The starting design was a 67-residue minibinder made of β-strands and a C-terminal helix, and it could not be placed on its target with any confidence. That target was an FHA domain-containing protein from Bacteroidales. All structures and binding effects described here were computed, not measured.

Target sequence: MIAVKCPHCHVGLKVAEGKIPLGITSFKCPKCKEPIPLSLLSEKSNHQEVDSDTILVTPVKTGIGRLTVLPDADTPEQAFPLHEGKVVIGRKSNASQATMPIITADRTMSREHICIEVKKDSKGGYKHFLTDNNSKNHTLYNNSYLENGEVVVLNDNDEIIIGRTVLRFNE

Starting binder sequence: GNKRTEEKIDEDGYKYIIEIDEDKQDITYTFFDLNGEKEASVIFDLEDADGAEEAAIRNFRFYRRRQ

Predicted starting complex, target first:
Amino acid sequence: MIAVKCPHCHVGLKVAEGKIPLGITSFKCPKCKEPIPLSLLSEKSNHQEVDSDTILVTPVKTGIGRLTVLPDADTPEQAFPLHEGKVVIGRKSNASQATMPIITADRTMSREHICIEVKKDSKGGYKHFLTDNNSKNHTLYNNSYLENGEVVVLNDNDEIIIGRTVLRFNE
Amino acid sequence: GNKRTEEKIDEDGYKYIIEIDEDKQDITYTFFDLNGEKEASVIFDLEDADGAEEAAIRNFRFYRRRQ
């Protein structure tokens, strides 16, 4: 266990260094949600005493973001790292203009079903703006259909359903 | 118009209506609950019609389980 203070909100944190995922450089503060660099854990000042207000945090993998296509009978598991800019996701076909085509037999998914626009925020992280891209069978976001022109900001572990296919967004 | 409709009941007893619209070149499957109320619909382009009925039934079961 390593004790540190959040550099943003100054809350005390207790981190299990043996549970830190490989390949990450930062994790979110559980109180203020701002990114905390892992380099802070290796500095001598990170051996501070914990108090009763200290929050136990288990760091999770973060980055620009990714979409995971959950497997089902029609669709194999697939993973797509997200990139800054506009990403169009839909059913793979020869005529598709999708940036991230999904290999699937789910014919209720449109060839260019949704759009995710990834923009850098002021804190060194990213925001992910989801829209339905005029799909034939609409987009379900956390159990609600997106309206025409509606823009939502994706949160870690959000589910997006296009056709019968479930996508999971992760930061 | 060039609309054709057919009414069926799936193996679980749920009614659905198949509507083929030749002008729009699509097929709509509309599913009803056991009280006869419209519950959901799914649309296919006619060019994707092969296997559409089975896909529509699976689509309806998928959304029903999530309610």
């Amino acid at each position: 266990m390593i004790a540190v203070k959040c550099p943003h909100c100054h809350v005390g944190l207790k981190v299990a260094e043996g549970k830190i995922p490989l390949g990450i450089t930062s994790f979110k503060c559980p109180k203020c949600k701002e990114p905390i660099p892992l380099s802070l854990l290796s500095e001598k000042s990170n051996h501070q005493e914990v108090d009763s207000d200290t929050i136990l945090v288990t760091p999770v993998k973060t980055g620009i973001g990714r979409l995971t296509v959950l497997p089902d009978a029609d669709t194999p598991e697939q993973a797509f790292p997200l990139h800054e800019g506009k990403v169009v996701i839909g059913r793979k076909s020869n005529a598709s203009q999708a940036t991230m085509p999904i290999i699937t037999a789910d014919r209720t998914m449109s060839r260019e079903h949704i759009c995710i626009e990834v923009k850098k925020d002021s804190k060194g992280g990213y925001k992910h703006f989801l829209t339905d891209n005029n799909s034939k069978n609409h987009t379900l976001y956390n159990n609600s259909y997106l309206e025409n022109g509606e823009v939502v900001v994706l949160n870690d572990n959000d589910e997006i359903i296009i056709g019968r296919t479930v996508l999971r967004f992760n930061e | 118009g060039n609309k054709r409709t057919e009414e069926k009941i799936d193996e679980d007893g749920y009614k659905y209506i198949i509507e083929i619209d030749e002008d729009k070149q699509d097929i709509t499957y509309t599913f009803f609950d056991l009280n006869g109320e419209k519950e959901a619909s799914v649309i296919f382009d006619l060019e994707d019609a092969d296997g559409a009925e089975e896909a529509a039934i699976r689509n309806f079961r998928f959304y029903r389980r999530r309610q």

Each candidate carried a mutation in the binder and was compared with the reference, the best design up to that point.

The first candidate carried D45F, in the fourth strand, and predicted binding was essentially unchanged. An acidic side chain gave way to an aromatic ring, but neither design had a reliable pose from which to read contacts. The starting design remained the reference.

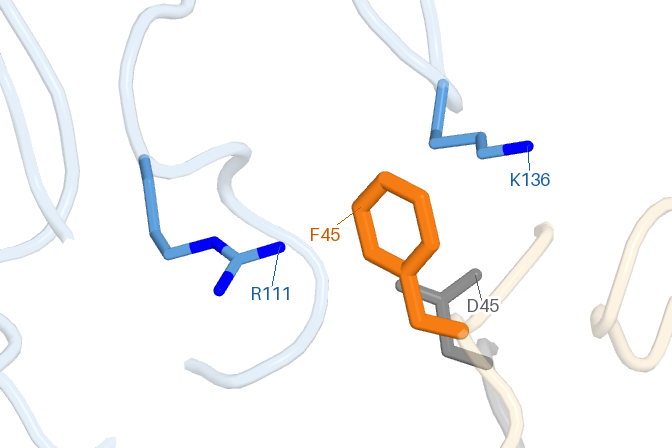
D45F is shown with target R111 and K136, with the old side chain in gray, the new one in orange and target residues in blue. Only one of the repeated predictions is pictured each time, with dashes for its possible hydrogen bonds; a bond that most other predictions lack is treated as absent in the text.

Against the reference, the F44W candidate was predicted to bind more weakly. The mutation enlarged an aromatic side chain in the same strand, and the binder's placement stayed uncertain. Extra bulk may have been unwelcome here, and F44 was retained.

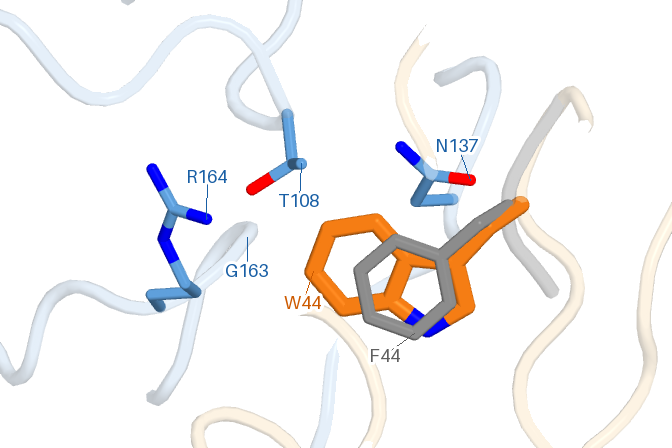
F44W is shown with target T108, N137, G163 and R164, with the old binder laid onto the new pose.

According to the model, D48W probably impaired recognition of the target. A small, negatively charged loop residue became a large, mostly nonpolar one. Without a dependable pose, the effects of size and charge could not be separated.

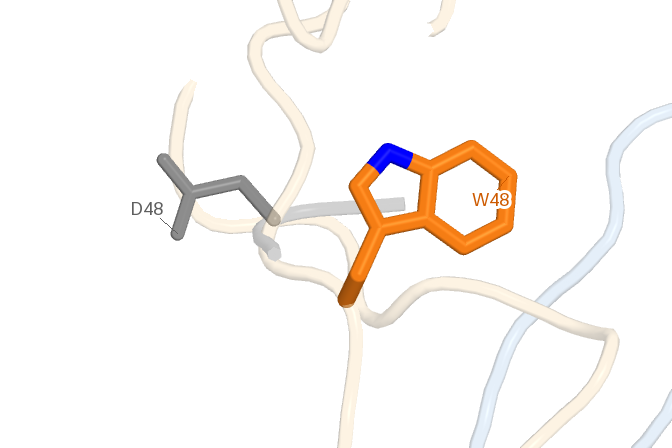
D48W is shown with the old binder laid onto the new pose and no target residue close enough to draw.

Incorporating D48N was also expected to reduce affinity. Asparagine has nearly the shape of aspartate but is neutral. Although the pose remained unresolved, this result suggested that the negative charge itself mattered in the loop.

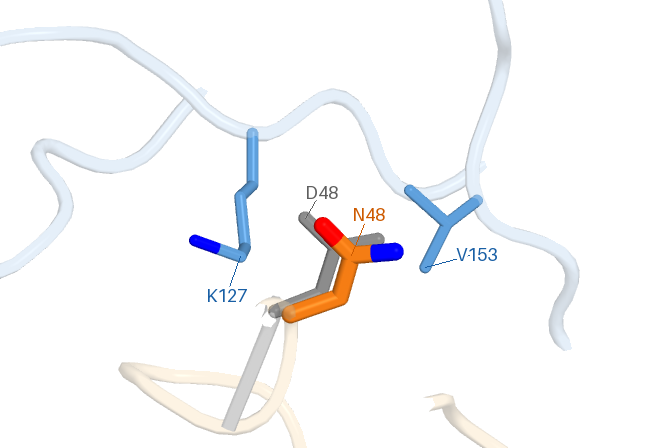
D48N is shown with target K127 and V153, with the old binder superimposed on the new pose.

The same loop position received D48Y, and the computed outcome was a decline in binding. No contacts could be assigned with confidence, but tyrosine's hydroxyl group, despite its ability to form hydrogen bonds, was apparently no substitute for a carboxylate.

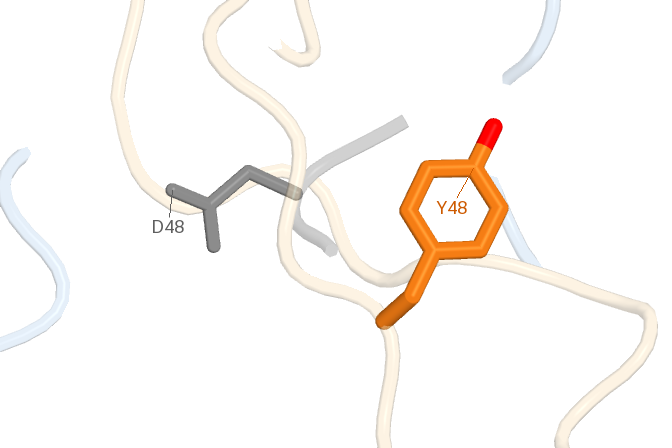
D48Y is shown with the old binder overlaid on the new pose and no target residue within drawing range.

Compared with the reference, D48F gave weaker predicted binding, again without a settled pose. Every replacement tried at this position had removed the charge and ranked lower, whether small or large, polar or nonpolar. Charge loss was the simplest shared explanation, and D48 stayed.

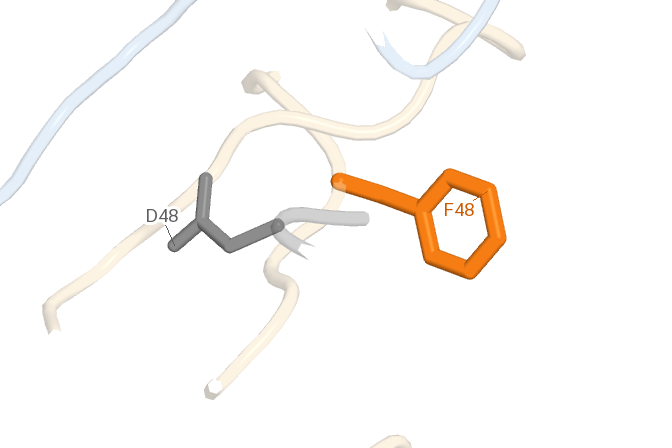
D48F is shown with the old binder laid onto the new pose and no target residue near enough to include.

In the helix, R66H probably impaired recognition, according to the model. Histidine is shorter than arginine and usually neutral, so lost reach or lost charge could have been responsible. The uncertain poses could not distinguish between them.

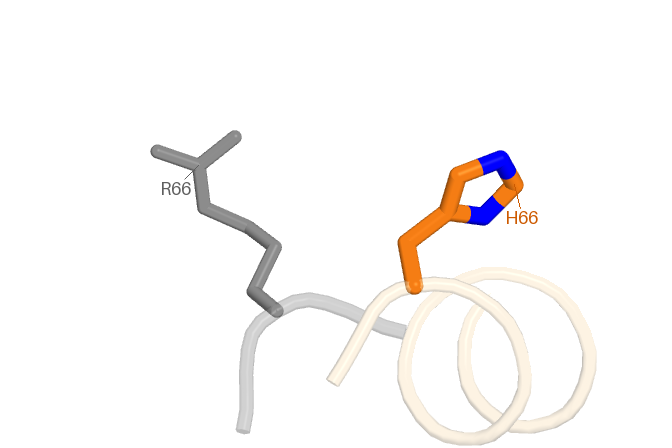
R66H is shown with the old binder superimposed on the new pose and no target residue close enough to draw.

Introducing R66E was predicted to lower affinity. This mutation reversed the charge at the same helical position, and the binder still lacked a trustworthy placement. Together with the histidine result, it suggested a preference for a long, positive side chain, and R66 was kept.

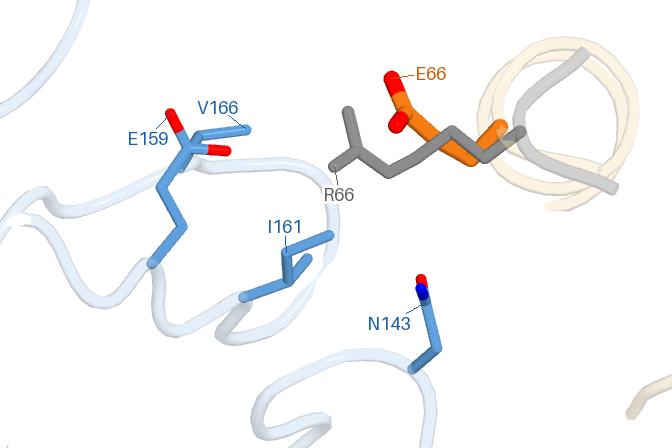
R66E is shown with target N143, E159, I161 and V166.

Another helix mutation, Y63V, brought a decline in modelled binding. Valine offers less packing surface than tyrosine, and its β-branched shape is less favorable in a helix. Either could have contributed, but there were no reliable contacts to consult. Y63 was retained.

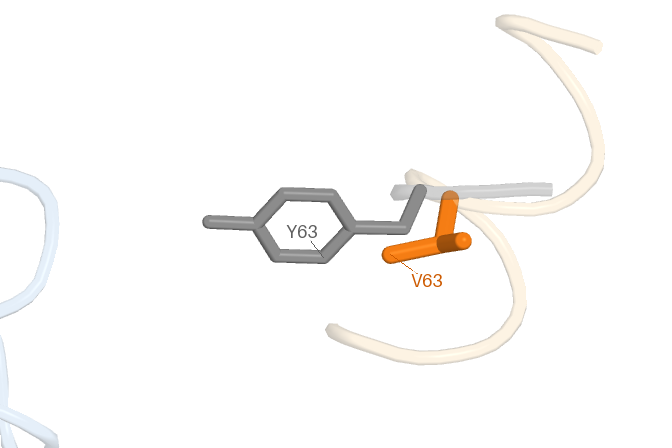
Y63V is shown with the old binder overlaid on the new pose and no target residue within drawing range.

The D50Y candidate and the reference were predicted to bind about equally. The contacts of D50, a loop residue, were unknown in the starting design, and Y50 made no consistent contact with the target. The ring seemed to add nothing, and the starting design remained the reference.

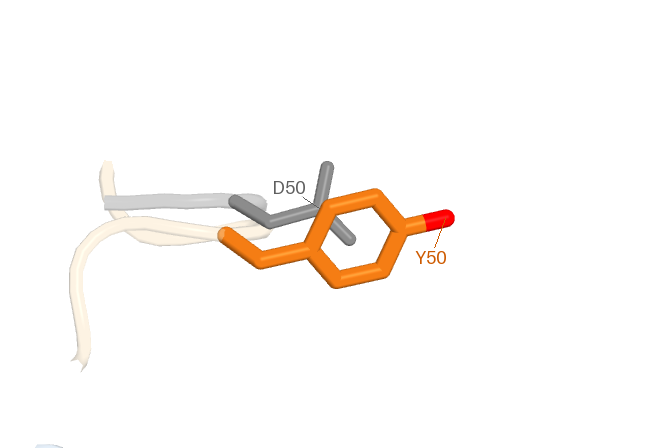
D50Y is shown with no target residue close enough to draw.

According to the model, F44I probably enhanced recognition, and by a large margin. Whereas the F44 design had no dependable pose, I44 packed against target R107 and T108, both in a loop. Isoleucine is smaller than phenylalanine, and its β-branching suits a strand. Since the still larger tryptophan had ranked below phenylalanine, a reasonable inference was that a compact aliphatic side chain let the fourth strand settle against this loop. The F44I candidate became the reference.

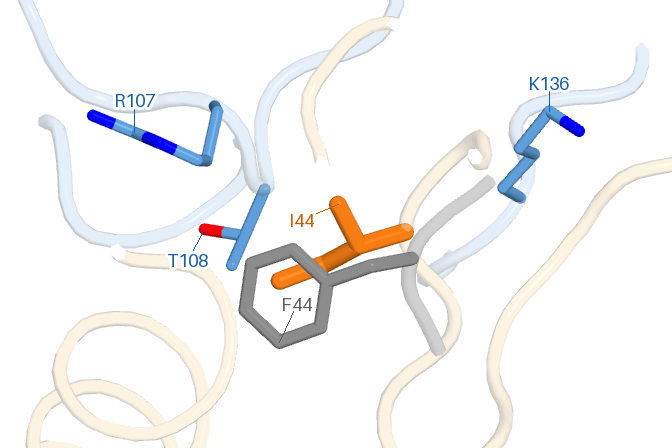
F44I is shown with target R107, T108 and K136.

Incorporating N59E into this reference was expected to reduce affinity sharply. From the helix, N59 had hydrogen-bonded to target T108 and packed against target T108 and R164. With E59, the binder could no longer be placed confidently. Glutamate might seem a good partner for a nearby arginine, but it is longer than asparagine and lacks the amide's hydrogen-bond donor. The site appeared to favor the small neutral amide, and N59 was kept.

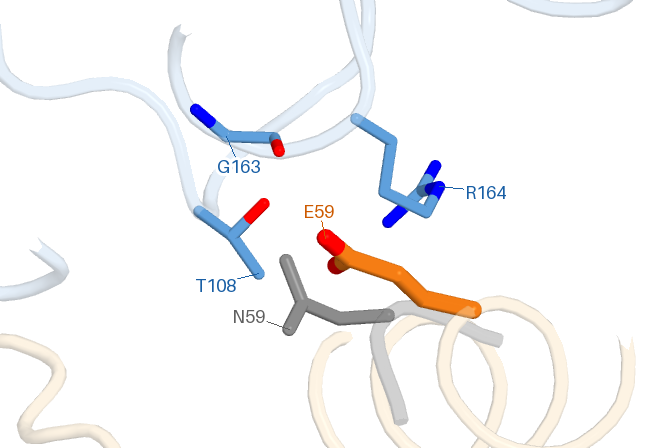
N59E is shown with target T108, G163 and R164, with the variant laid onto the earlier design's pose.

The mutation A40R was made in the fourth strand, and the predicted outcome was an improvement in binding. A40 had made no lasting contact with the target, whereas R40 formed a hydrogen bond to target Y145. Elsewhere, binder N59 lost its packing against target R164. The long arginine side chain presumably gained more by reaching a new partner than was given up at the helix. The F44I+A40R design became the reference.

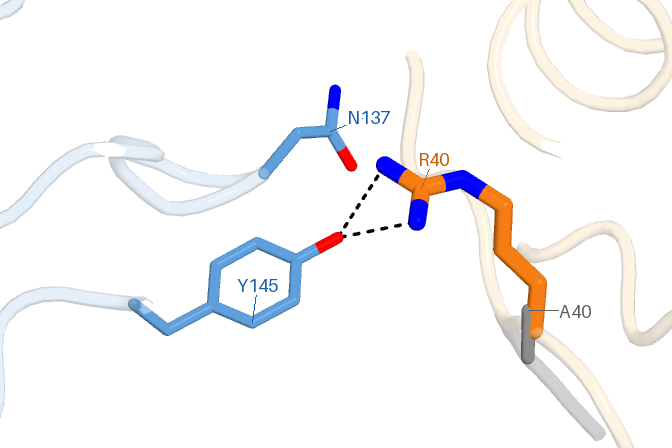
A40R is shown with target N137 and Y145.

Set against this reference, D50P had about the same computed binding. D50 had made a backbone hydrogen bond to target R107, which proline only grazed, and binder Y63 also stopped packing against target G163. These losses did not explain the unchanged ranking. The mutation was not carried forward.

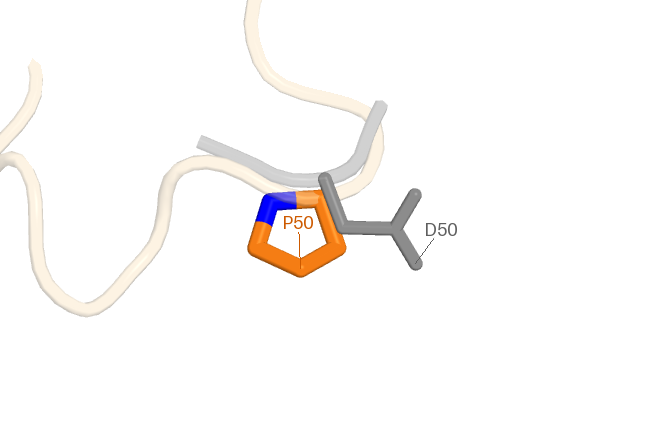
D50P is shown with no target residue near enough to include.

The model indicated that D50E probably left recognition intact. Glutamate preserved the charge on a longer side chain, but the backbone hydrogen bond to target R107 again gave way to a glancing contact. Taken with the proline result, this suggested that the bond contributed little. The reference kept D50.

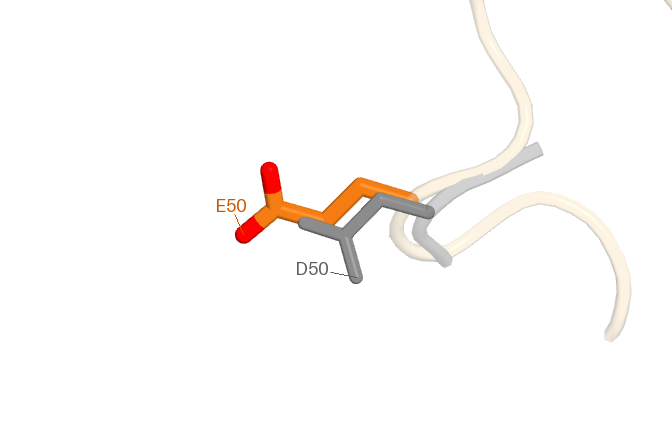
D50E is shown with no target residue within drawing range.

Introducing R40E was predicted to reduce affinity. The hydrogen bond from R40 to target Y145 was lost, and E40 only brushed that tyrosine. Elsewhere, binder V42 gained packing against target N137, while binder Y63 lost packing against target I161. Like alanine, glutamate lacks arginine's reach and side-chain hydrogen-bond donors, which may explain why both ranked below it. R40 stayed.

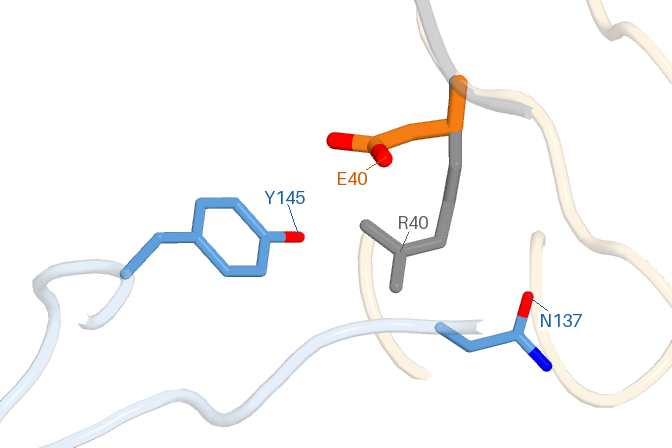
R40E is shown with target N137 and Y145.

The loop mutation E47D produced no appreciable change in predicted binding. Both E47 and D47 formed a salt bridge with target R111. The flexibility of the loop and of the arginine probably accommodated the shorter acid, and the reference was left as it was.

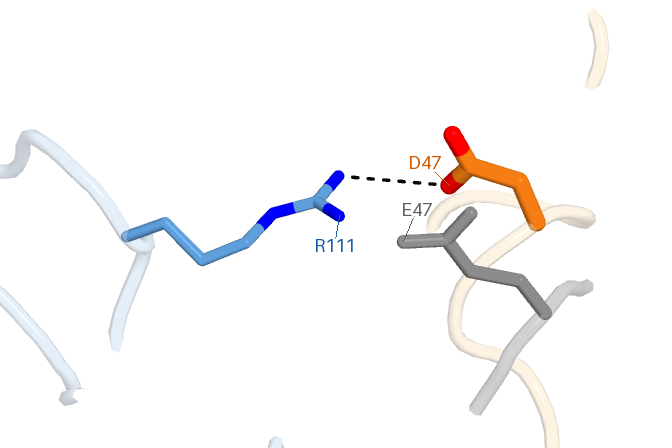
E47D is shown with target R111.

The best design in the series was therefore F44I+A40R. It ranked far above the starting design, and its interface was predicted with confidence.

Final binder sequence: GNKRTEEKIDEDGYKYIIEIDEDKQDITYTFFDLNGEKERSVIIDLEDADGAEEAAIRNFRFYRRRQ

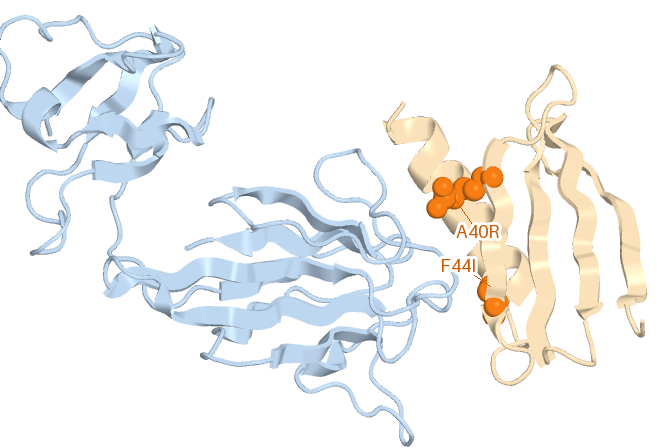
The whole final complex is shown with the target in pale blue, the binder in pale orange and the side chains changed by F44I+A40R as orange spheres.

Overall, the predictions favored a binder that laid its fourth strand against the target's loops. A compact, branched hydrophobic residue at binder position 44 gave the largest gain. In the final model, binder I44 and V42 rested on target T108, while binder I43 packed against target K136 and made a backbone hydrogen bond to target N137. Binder position 40 favored a long hydrogen-bond donor, arginine, that could reach target Y145.

The target's basic loop residues were matched by acids. Binder D48 formed salt bridges with target R91 and R111, a plausible reason why all its neutral replacements fared worse. Binder position 47 accepted either acid opposite target R111. Binder D26 paired with target K136, and binder D45 with target R111 and K136, although the need for D45 was unclear because D45F had been tolerated in the poorly placed starting design. Binder position 50 was indifferent to the substitutions tried.

On the helix, the predictions favored aromatic packing flanked by complementary polar groups. Binder F62 lay against target I161, R164 and V166, and binder Y63 covered target L140, I161 and G163 while hydrogen-bonding to the backbone of that glycine. Binder N59 supplied a neutral amide for target T108. Binder R58 formed a salt bridge with target D74, despite lying near the like charge of target R164, and binder R66 formed one with target E159, consistent with its preference for a positive charge. The changes to avoid, according to these predictions, were bulky aromatic residues at binder position 44, loss of the acid at 48, valine in place of the ring at 63, loss of arginine at 40 or 66, and especially glutamate at 59.